The target is the ribosome-associated toxin RatA of the RatAB toxin-antitoxin module, from Actinomycetes; the sequence shown may be a single domain of it.

Target sequence: MQQVHVTHTMTSPIDEVWAAIKNITAYPAFMKNVEEVTLLDDAGPGGHRLSAWRVWLKGSILEWTEREEIDNATRTLRFEQIDGDLEIFLGYWRVEDGGDGLVRVDFRVEFEIGIPLLADMLNPVAATALRDNSTTMLREIESRVAAGGVHDLA

Starting binder, 64 residues: MKKKSKLNFTWDEFEKLVKKVAKKHGFKLDSKDIKEIMEYIKEKADEKNPNFAQFIYNLLLELA

Predicted starting complex, target first:
């Protein structure tokens, strides 16, 4: 079992950052490594969101379905793979007020490739790849939200 | 109707790469270990889900 935890600080408005993180079907339009996200079920109040993902990692497309729980009170999106290419993939996104006009975004995931004889050798490489993709995704979210305020950059 | 990655290797190339990477990084894998690894990967990467095998191959290439 390996873990990846990436943190990124932004100056964007917290509610806009949180809205962008929740809007998963928009990801393919601005994230270079997210090929496709399909909403399978939005089970309504108190239920879990189900989605299908196709994501590039280390030059291969990985596919999975995941269950998600959105908690707007804590700005936390929890996710867990229920069927897919990895053995274990579960974690969360969290958005918090960082003070002084800053917003802190955390992405944390636990994963397992599922090859016992190779795990010690491969898991560190997979962790690096996931960390790089996650860091890229966080910067892409920052850029996406900042583009909504384009006149602020002129 | 899922899109799938095409495998960019033969199983012989995969096995050779496992041996090469293990030797380079000091992992002692005997012939029984290699057989178990190859059987496991082939089972997980049945024709419906080849993405797993391609992902593992690419990780091995990084270590090679």
């Amino acid at each position: 079992m390996q873990q990846v935890h990436v943190t990124h600080t932004m100056t964007s408005p917290i509610d806009e950052v949180w809205a962008a993180i929740k809007n998963i079907t928009a990801y393919p339009a601005f994230m270079k490594n997210v090929e496709e996200v399909t909403l399978l079920d939005d089970a309504g109040p108190g239920g879990h969101r189900l989605s299908a993902w196709r994501v590039w990692l280390k030059g291969s497309i990985l596919e999975w379905t995941e269950r998600e729980e959105i908690d707007n009170a804590t700005r936390t999106l929890r996710f867990e793979q229920i069927d897919g290419d990895l053995e274990i993939f579960l974690g969360y996104w969290r958005v918090e007020d960082g003070g002084d006009g800053l917003v802190r975004v955390d992405f944390r995931v636990e994963f397992e490739i599922g090859i016992p004889l190779l795990a010690d050798m491969l898991n560190p490489v997979a962790a690096t790849a996931l960390r790089d993709n996650s860091t890229t995704m966080l910067r892409e979210i920052e850029s996406r939200v900042a583009a909504g305020g384009v006149h602020d950059l002129a | 109707m899922k899109k799938k990655s095409k495998l960019n290797f033969t199983w012989d190339e995969f096995e050779k790469l496992v041996k090469k990477v293990a030797k380079k990084h000091g992992f002692k894998l005997d012939s029984k270990d290699i057989k178990e690894i190859m059987e496991y990967i082939k089972e997980k990467a049945d024709e419906k889900n080849p993405n797993f095998a391609q992902f593992i191959y690419n990780l091995l290439l990084e270590l090679a």

None of these binders has been made or tested: the structures are modelled, and every effect on binding is a prediction.

The first candidate carries the edit Met1Leu, at the start of the binder's N-terminal loop. It ranks level with the starting design, so the starting design stays the running best. Met1 has no lasting contact with the target in the model. Leu1 comes just within reach of the target's Glu36 and Arg54, but only lightly. One nonpolar side chain replaces another of similar size at the edge of the complex, which probably explains why so little changes.

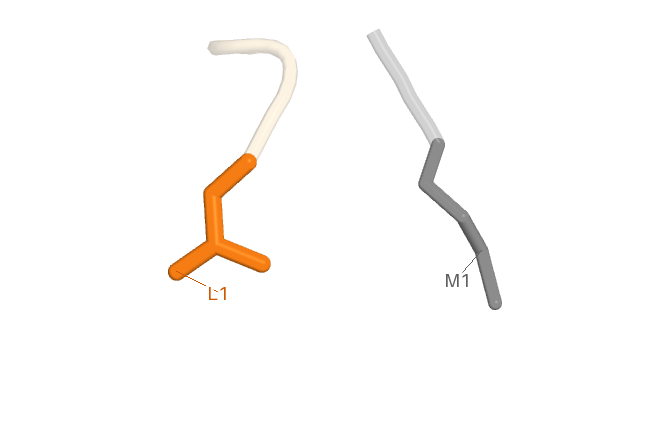
Met1Leu, with the old side chain in gray and the new one in orange, the old binder laid onto the new pose; no target residue is close enough to be drawn. The close-ups each come from a single predicted structure, whose polar contacts are dashed; the text follows the consensus of the predictions, so the two can differ.

The next candidate has Ser5Gly, further along the same loop. Predicted affinity is essentially unchanged, and the running best is kept. Ser5 only grazes the target's Ile61, and Gly5, which has no side chain beyond a hydrogen, loses even that. Elsewhere, the binder's Asp33 now rests against the target's Leu117. The likely reason for the flat result is that the serine had little contact to give up.

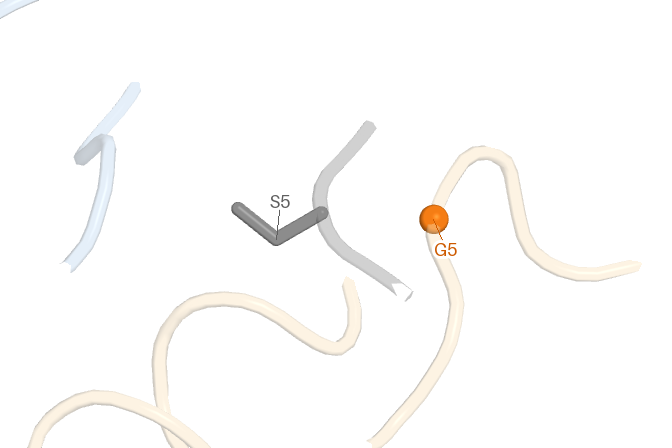
Ser5Gly, with the old binder laid onto the new pose; no target residue is close enough to be drawn.

Leu59Phe comes next, in the binder's third helix. This edit is expected to hurt badly: the candidate ranks far worse, and the running best does not change. Leu59 lies against the target's Lys58, Leu122, Val125 and Ala126, a mostly nonpolar patch formed largely by a target helix. Phe59 still meets Lys58, Val125 and Ala126 and reaches on to Ala129, but its contact with Leu122 is gone. Nearby, the binder's Gln54 loses its contact with the target's Ser60, and Phe55 loses its contact with Lys58. Phenylalanine is as greasy as leucine but bulkier, so a plausible reading is that its size, not its polarity, is the problem in this packed spot.

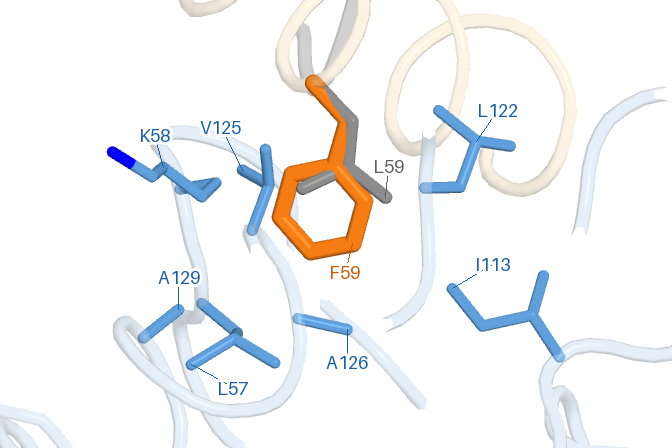
Leu59Phe beside the target's Leu57, Lys58, Ile113, Leu122, Val125, Ala126 and Ala129.

Lys3Tyr returns to the N-terminal loop. The candidate ranks about even with the running best, which is retained. In the starting design, the backbone of Lys3 hydrogen-bonds to the target's Arg54. With the edit that bond is no longer seen, and the Tyr3 side chain lies against the target's Ile61 instead. The binder's Asp33 also touches the target's Leu117. One contact is traded for another, and the even ranking suggests that the two are worth about the same here.

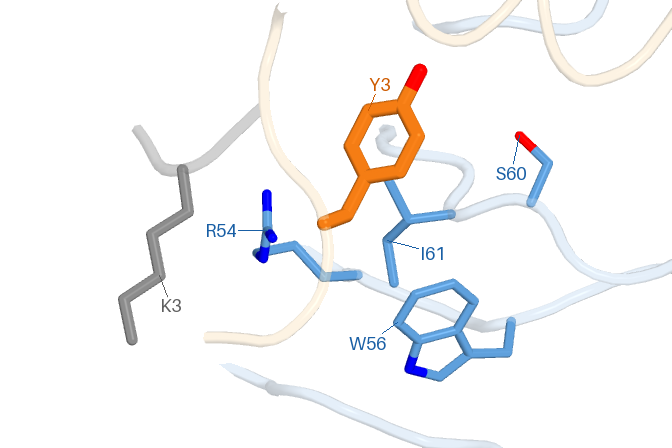
Lys3Tyr, with the old binder laid onto the new pose, near the target's Arg54, Trp56, Ser60 and Ile61.

Asn58Leu changes a polar residue in the third helix, next door to Leu59. It is expected neither to help nor to hurt, and the running best carries on. The side chain of Asn58 hydrogen-bonds to the backbone of the target's Lys58 and also rests against that residue. Leu58 cannot make such a bond, and sits against the target's Gly59 and Ser60. Around it, Phe55 gains contact with Ser60 while Gln54 loses it, and Asp33 meets Leu117. New nonpolar contact may roughly make up for the lost hydrogen bond.

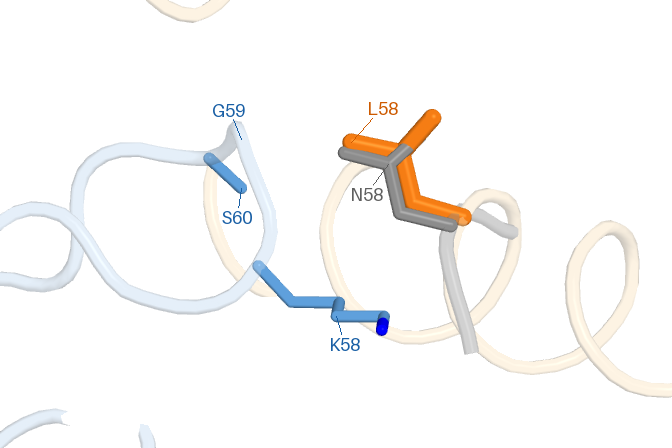
Asn58Leu beside the target's Lys58, Gly59 and Ser60.

Asn51Gln is an edit at the start of the third helix. This candidate ranks better, and it becomes the running best. In the old design, the Asn51 side chain hydrogen-bonds to the backbone of the target's Ile61 and also lies against it. Gln51 has the same amide group on a side chain one carbon longer. It keeps the contact with Ile61, though the hydrogen bond does not appear in this pose.

Other contacts shift too. The binder's His25 reaches the target's Met121, Asp33 reaches Leu117 and Glu36 reaches Pro116, while Phe27 loses Asp120 and Tyr40 loses its hydrogen bond to the backbone of Gly114. With gains and losses on both sides, the contacts do not settle why the edit is predicted to help.

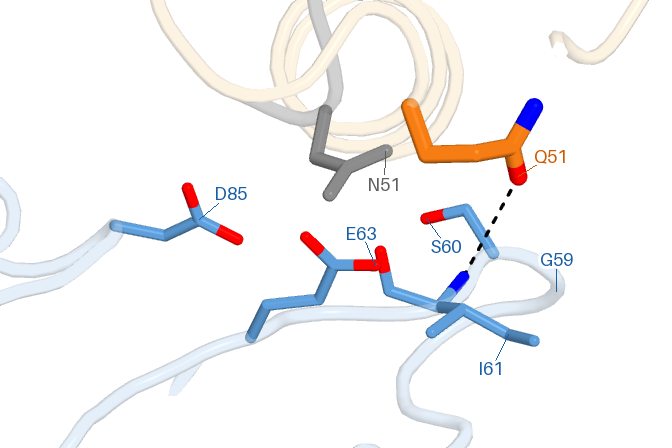
Asn51Gln beside the target's Gly59, Ser60, Ile61, Glu63 and Asp85.

Val18Thr, in the first helix, is tried on the design that now has Gln51. Predicted affinity holds steady, so the Gln51 design remains the running best. Val18 is only in slight contact with the target's Leu118, and Thr18 is in the same position. Threonine has much the same size as valine but adds a hydroxyl group. At such a marginal contact, that added polarity probably has little to act on.

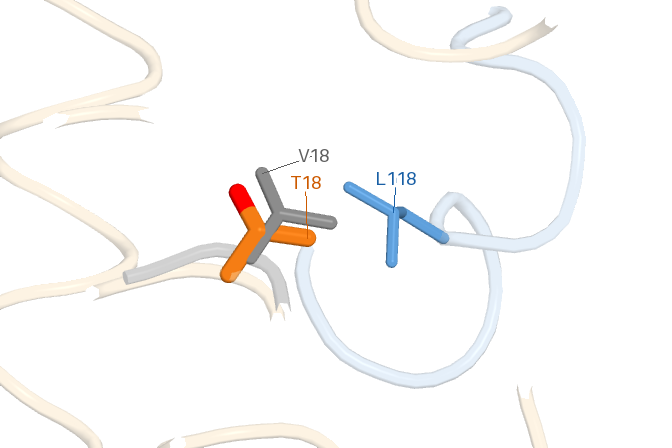
Val18Thr beside the target's Leu118.

Glu36Lys reverses a charge in the second helix. The candidate ranks on a par with the running best, which is kept. Glu36 rests against the target's Pro116, and so does Lys36. Proline carries no charge, which may be why swapping a negative side chain for a positive one matters so little. Further away, the hydrogen bonding around the target's Ser60 rearranges: Gln51 now bonds to it through both backbone and side chain, while the backbone bond from Phe55 disappears.

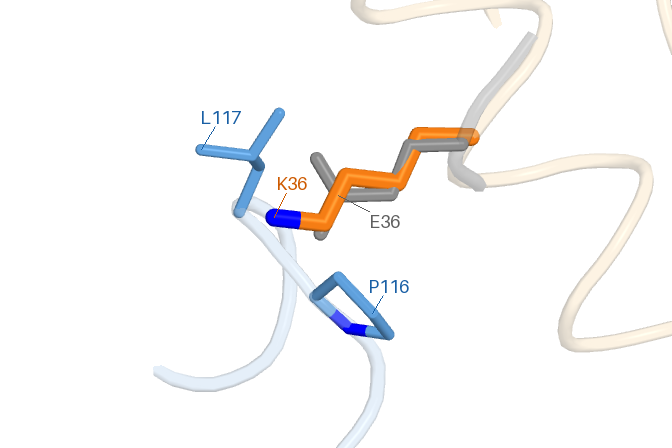
Glu36Lys beside the target's Pro116 and Leu117.

Leu59Gln revisits position 59, this time with a polar side chain. The candidate ranks worse, and the running best stays in place. Gln59 still touches the target's Leu122, Val125 and Ala126, but Leu59's contact with Lys58 is lost. The binder's Glu62 also loses contact with Val125, although Phe55 picks up Ile113. Glutamine is not far from leucine in size, so the likelier cost is a polar amide set against nonpolar neighbors. Leu59Phe was predicted to do more damage while staying nonpolar, so both bulk and polarity seem to matter here.

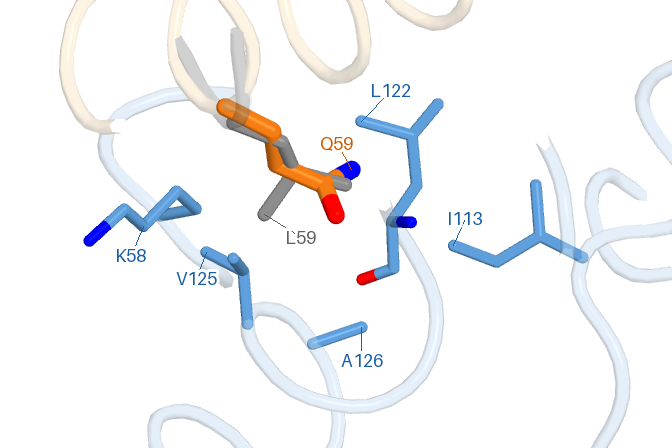
Leu59Gln beside the target's Lys58, Ile113, Leu122, Val125 and Ala126.

Ile56Lys also falls in the third helix. It is expected to be a much weaker binder than the running best, which is left as it is. Ile56 sits against the target's Ile115 and Leu122, both nonpolar. Lys56 keeps Ile115, adds Ile113 and forms a side-chain hydrogen bond to the backbone of Ile113, but no longer meets Leu122.

There are changes elsewhere as well: Tyr40 gains a hydrogen bond to Glu87, while His25 loses Met121, Glu36 loses Pro116 and Lys44 loses a hydrogen bond to the backbone of Asp85. The most likely reason for the large drop is a charged side chain placed among greasy target residues, a cost that one new hydrogen bond does not appear to repay.

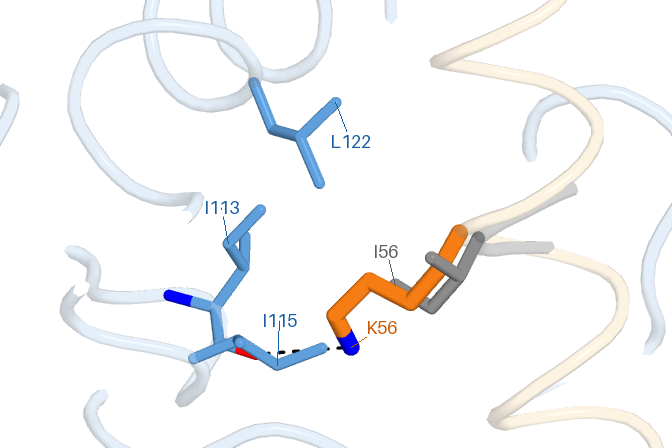
Ile56Lys beside the target's Ile113, Ile115 and Leu122.

Leu29His lies in the loop between the binder's first and second helices. The prediction barely moves, and the running best is unchanged. Leu29 touches the target's Leu117, whereas His29 makes no lasting contact at all. The binder's Phe27, in the same loop, now reaches Leu117. One nonpolar contact takes the place of another, which may be why losing the leucine costs so little.

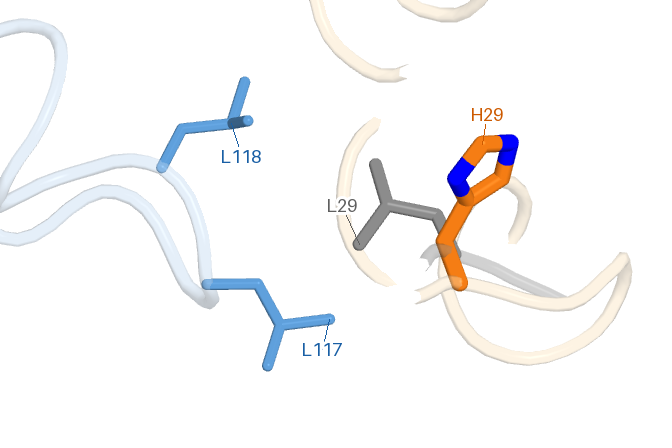
Leu29His beside the target's Leu117 and Leu118.

Lys48Arg exchanges one positive residue for another near the end of the second helix. The candidate ranks equal to the running best, and the latter is kept. Lys48 forms a salt bridge with the target's Asp83. Arg48 keeps that salt bridge and also lies against Gly84 and Asp85. The shared positive charge opposite an acidic residue is probably what counts, with the extra contact adding nothing that shows in the ranking.

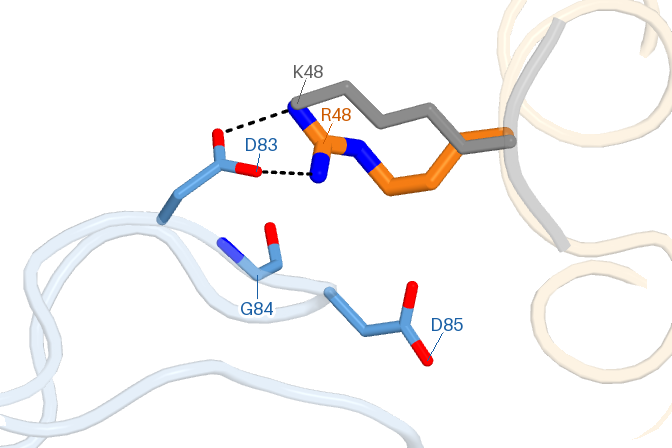
Lys48Arg beside the target's Asp83, Gly84 and Asp85.

Lys2Arg is another swap that keeps the charge, in the N-terminal loop. It is expected to make no real difference, and the running best holds. Lys2 has no lasting contact with the target, and Arg2 comes only slightly into contact with the target's Arg54. Since both of those side chains are positive, little attraction would be expected between them. Around Ser60 the hydrogen bonds shift as they did with Glu36Lys, with Gln51 gaining and Phe55 losing, again without any effect on rank.

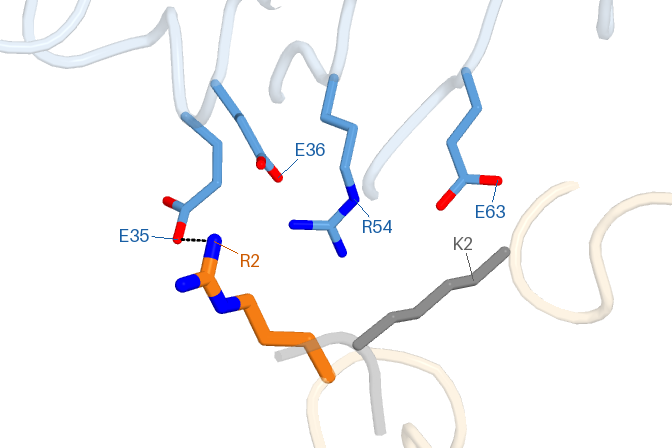
Lys2Arg near the target's Glu35, Glu36, Arg54 and Glu63.

Glu36Leu removes the charge at position 36 altogether. Predicted affinity stays where it was, so the running best is not replaced. Leu36 lies against the target's Pro116, just as Glu36 does, and Gln51 gains its backbone and side-chain hydrogen bonds to Ser60. Negative, positive and nonpolar side chains all come out alike at this position, which suggests that the target places little demand on its chemistry.

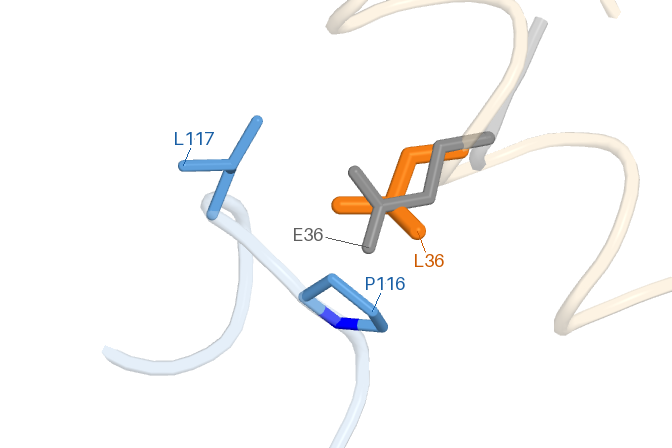
Glu36Leu beside the target's Pro116 and Leu117.

Tyr40Ile, in the middle of the second helix, trades an aromatic side chain for a smaller, fully nonpolar one. The candidate ranks better and takes over as the running best, now with both Gln51 and Ile40. Tyr40 rests against the target's Ile115 and Pro116. Ile40 touches those two and Gly114, but only lightly.

Elsewhere, Phe27 regains contact with Asp120, Glu36 moves from Pro116 to Leu117, and His25 loses Met121. The edited residue makes weaker contact than before, so the contacts do not explain the gain. At most, they suggest that the bulk of tyrosine is not needed here.

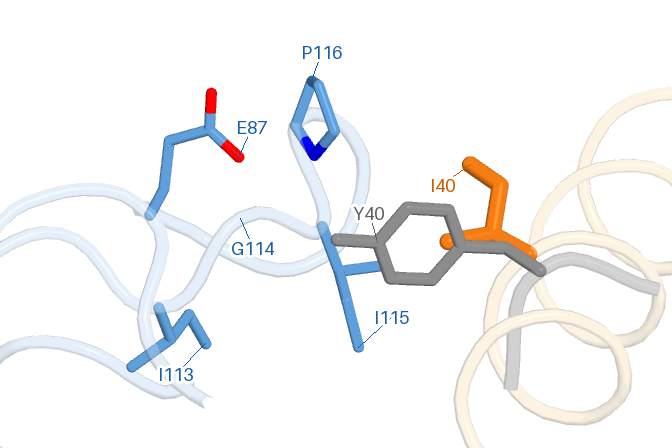
Tyr40Ile beside the target's Glu87, Ile113, Gly114, Ile115 and Pro116.

Val18Thr is tried again, now alongside Ile40. It again ranks level with the running best, which goes forward without it. Both Val18 and Thr18 make only faint contact with the target's Leu118, as before. The same result in two backgrounds supports the view that this position sits at the margin of the interface.

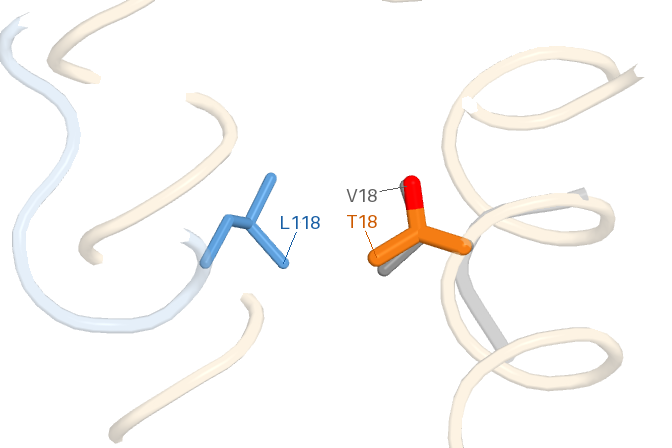
Val18Thr, in the design with Ile40, beside the target's Leu118.

Met1Leu also gets a second trial, on the current design. There is still no meaningful change in predicted affinity, and Met1 stays. Neither Met1 nor Leu1 has a lasting contact with the target this time, so the slight touch on Glu36 and Arg54 seen in the first candidate does not recur. With nothing nearby to bind, a neutral result is what one would expect.

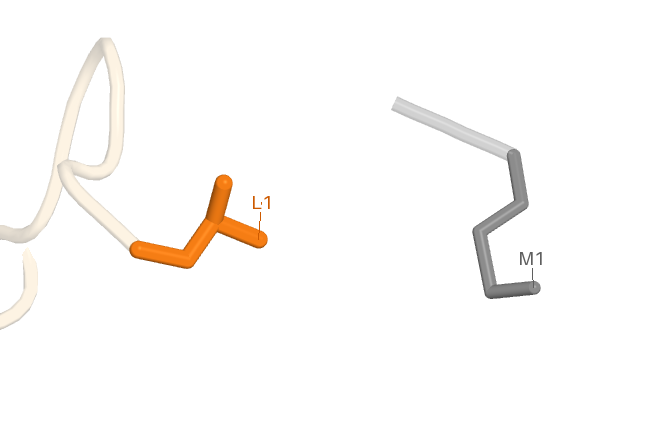
Met1Leu in the current design, with the old binder laid onto the new pose; no target residue is close enough to be drawn.

Ile41Val trims a nonpolar side chain in the second helix by one carbon. The candidate is expected to bind about as well as the running best, which remains unedited here. Ile41 sits against the target's Ile115, and Val41 does the same. The greasy character of the contact survives the small loss of size, which is probably why the ranking does too.

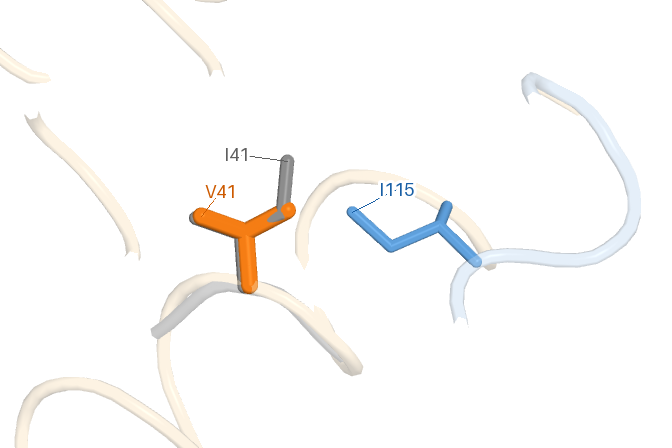
Ile41Val beside the target's Ile115.

Leu59Ala brings position 59 back with a much smaller nonpolar side chain. It ranks about the same as the running best, and Leu59 is retained. Ala59 keeps contact with the target's Val125 but loses Lys58, Leu122 and Ala126. The binder's Asn58 gains contact with Lys58, while Glu62 loses Val125. Taken with the earlier edits here, the pattern suggests that a smaller nonpolar residue is tolerated where a bulkier or polar one is not, though Phe59 and Gln59 were tried on earlier backgrounds.

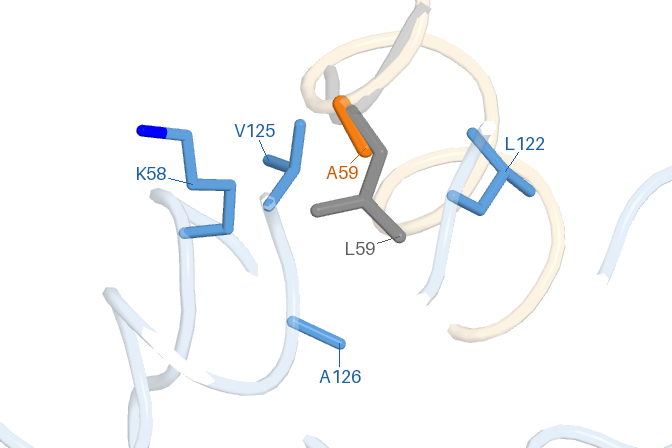
Leu59Ala beside the target's Lys58, Leu122, Val125 and Ala126.

The best design overall is the one with Asn51Gln and Tyr40Ile. It ranks far better than the starting design, and its interface is modelled with confidence.

Final binder sequence: MKKKSKLNFTWDEFEKLVKKVAKKHGFKLDSKDIKEIMEIIKEKADEKNPQFAQFIYNLLLELA

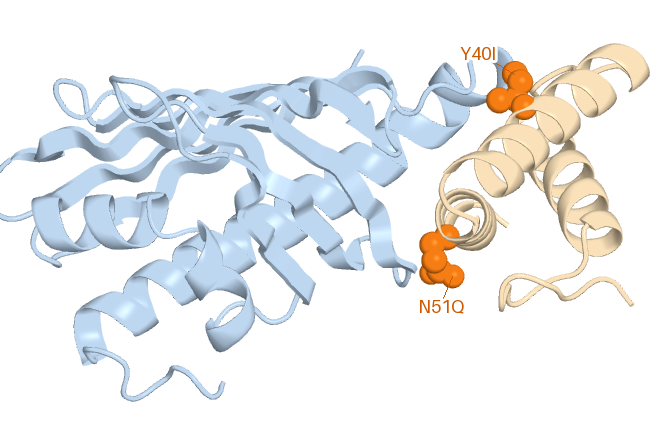
The whole final complex, with the target in pale blue, the binder in pale orange and the side chains that differ from the start shown as orange spheres.

What this target appears to want, first of all, is a greasy face on the binder's third helix. The target's Leu122, Val125 and Ala126, together with Ile115, form a nonpolar surface, and the predictions favor meeting it with nonpolar side chains of moderate size. Position 56 should stay isoleucine or something similar; lysine there is predicted to be very costly. Position 59 accepts leucine or alanine, but phenylalanine is predicted to be far worse and glutamine worse. Bulk and polarity are both best avoided at that point.

At the start of the same helix, position 51 favors glutamine over asparagine. In the final model, the Gln51 side chain hydrogen-bonds to the backbone of the target's Ile61, a strand residue. Asn51 made the same kind of bond in the starting design, so the bond alone does not account for the preference.

On the second helix, position 40 favors isoleucine over tyrosine next to the target's Gly114, Ile115 and Pro116, for reasons the contacts leave open. Position 41 needs a nonpolar side chain against Ile115 as far as the trials show, with isoleucine and valine equally good. Position 48 suits a positive charge facing the target's Asp83, and lysine and arginine serve equally well. No neutral or negative residue was tried there, so the value of the charge itself is an inference.

Several positions leave room for other aims. Position 36 takes glutamate, lysine or leucine without a predicted penalty. Asparagine and leucine rank alike at position 58, although that comparison was made only in the starting design. The single edits tried at positions 1, 2, 3, 5, 18 and 29 are all predicted to be neutral, so effort there is unlikely to be repaid by similar changes.

Other contacts in the final model were never varied: Val21 and Leu63 against the target's Met121, Ile37 against Leu117 and Leu118, Phe55 against Leu57 and Leu62, and the salt bridge from Glu62 to Lys58. They fit the same picture of nonpolar residues meeting nonpolar ones and opposite charges paired at the edges. Keeping them is a sensible default, but how much each contributes remains unknown.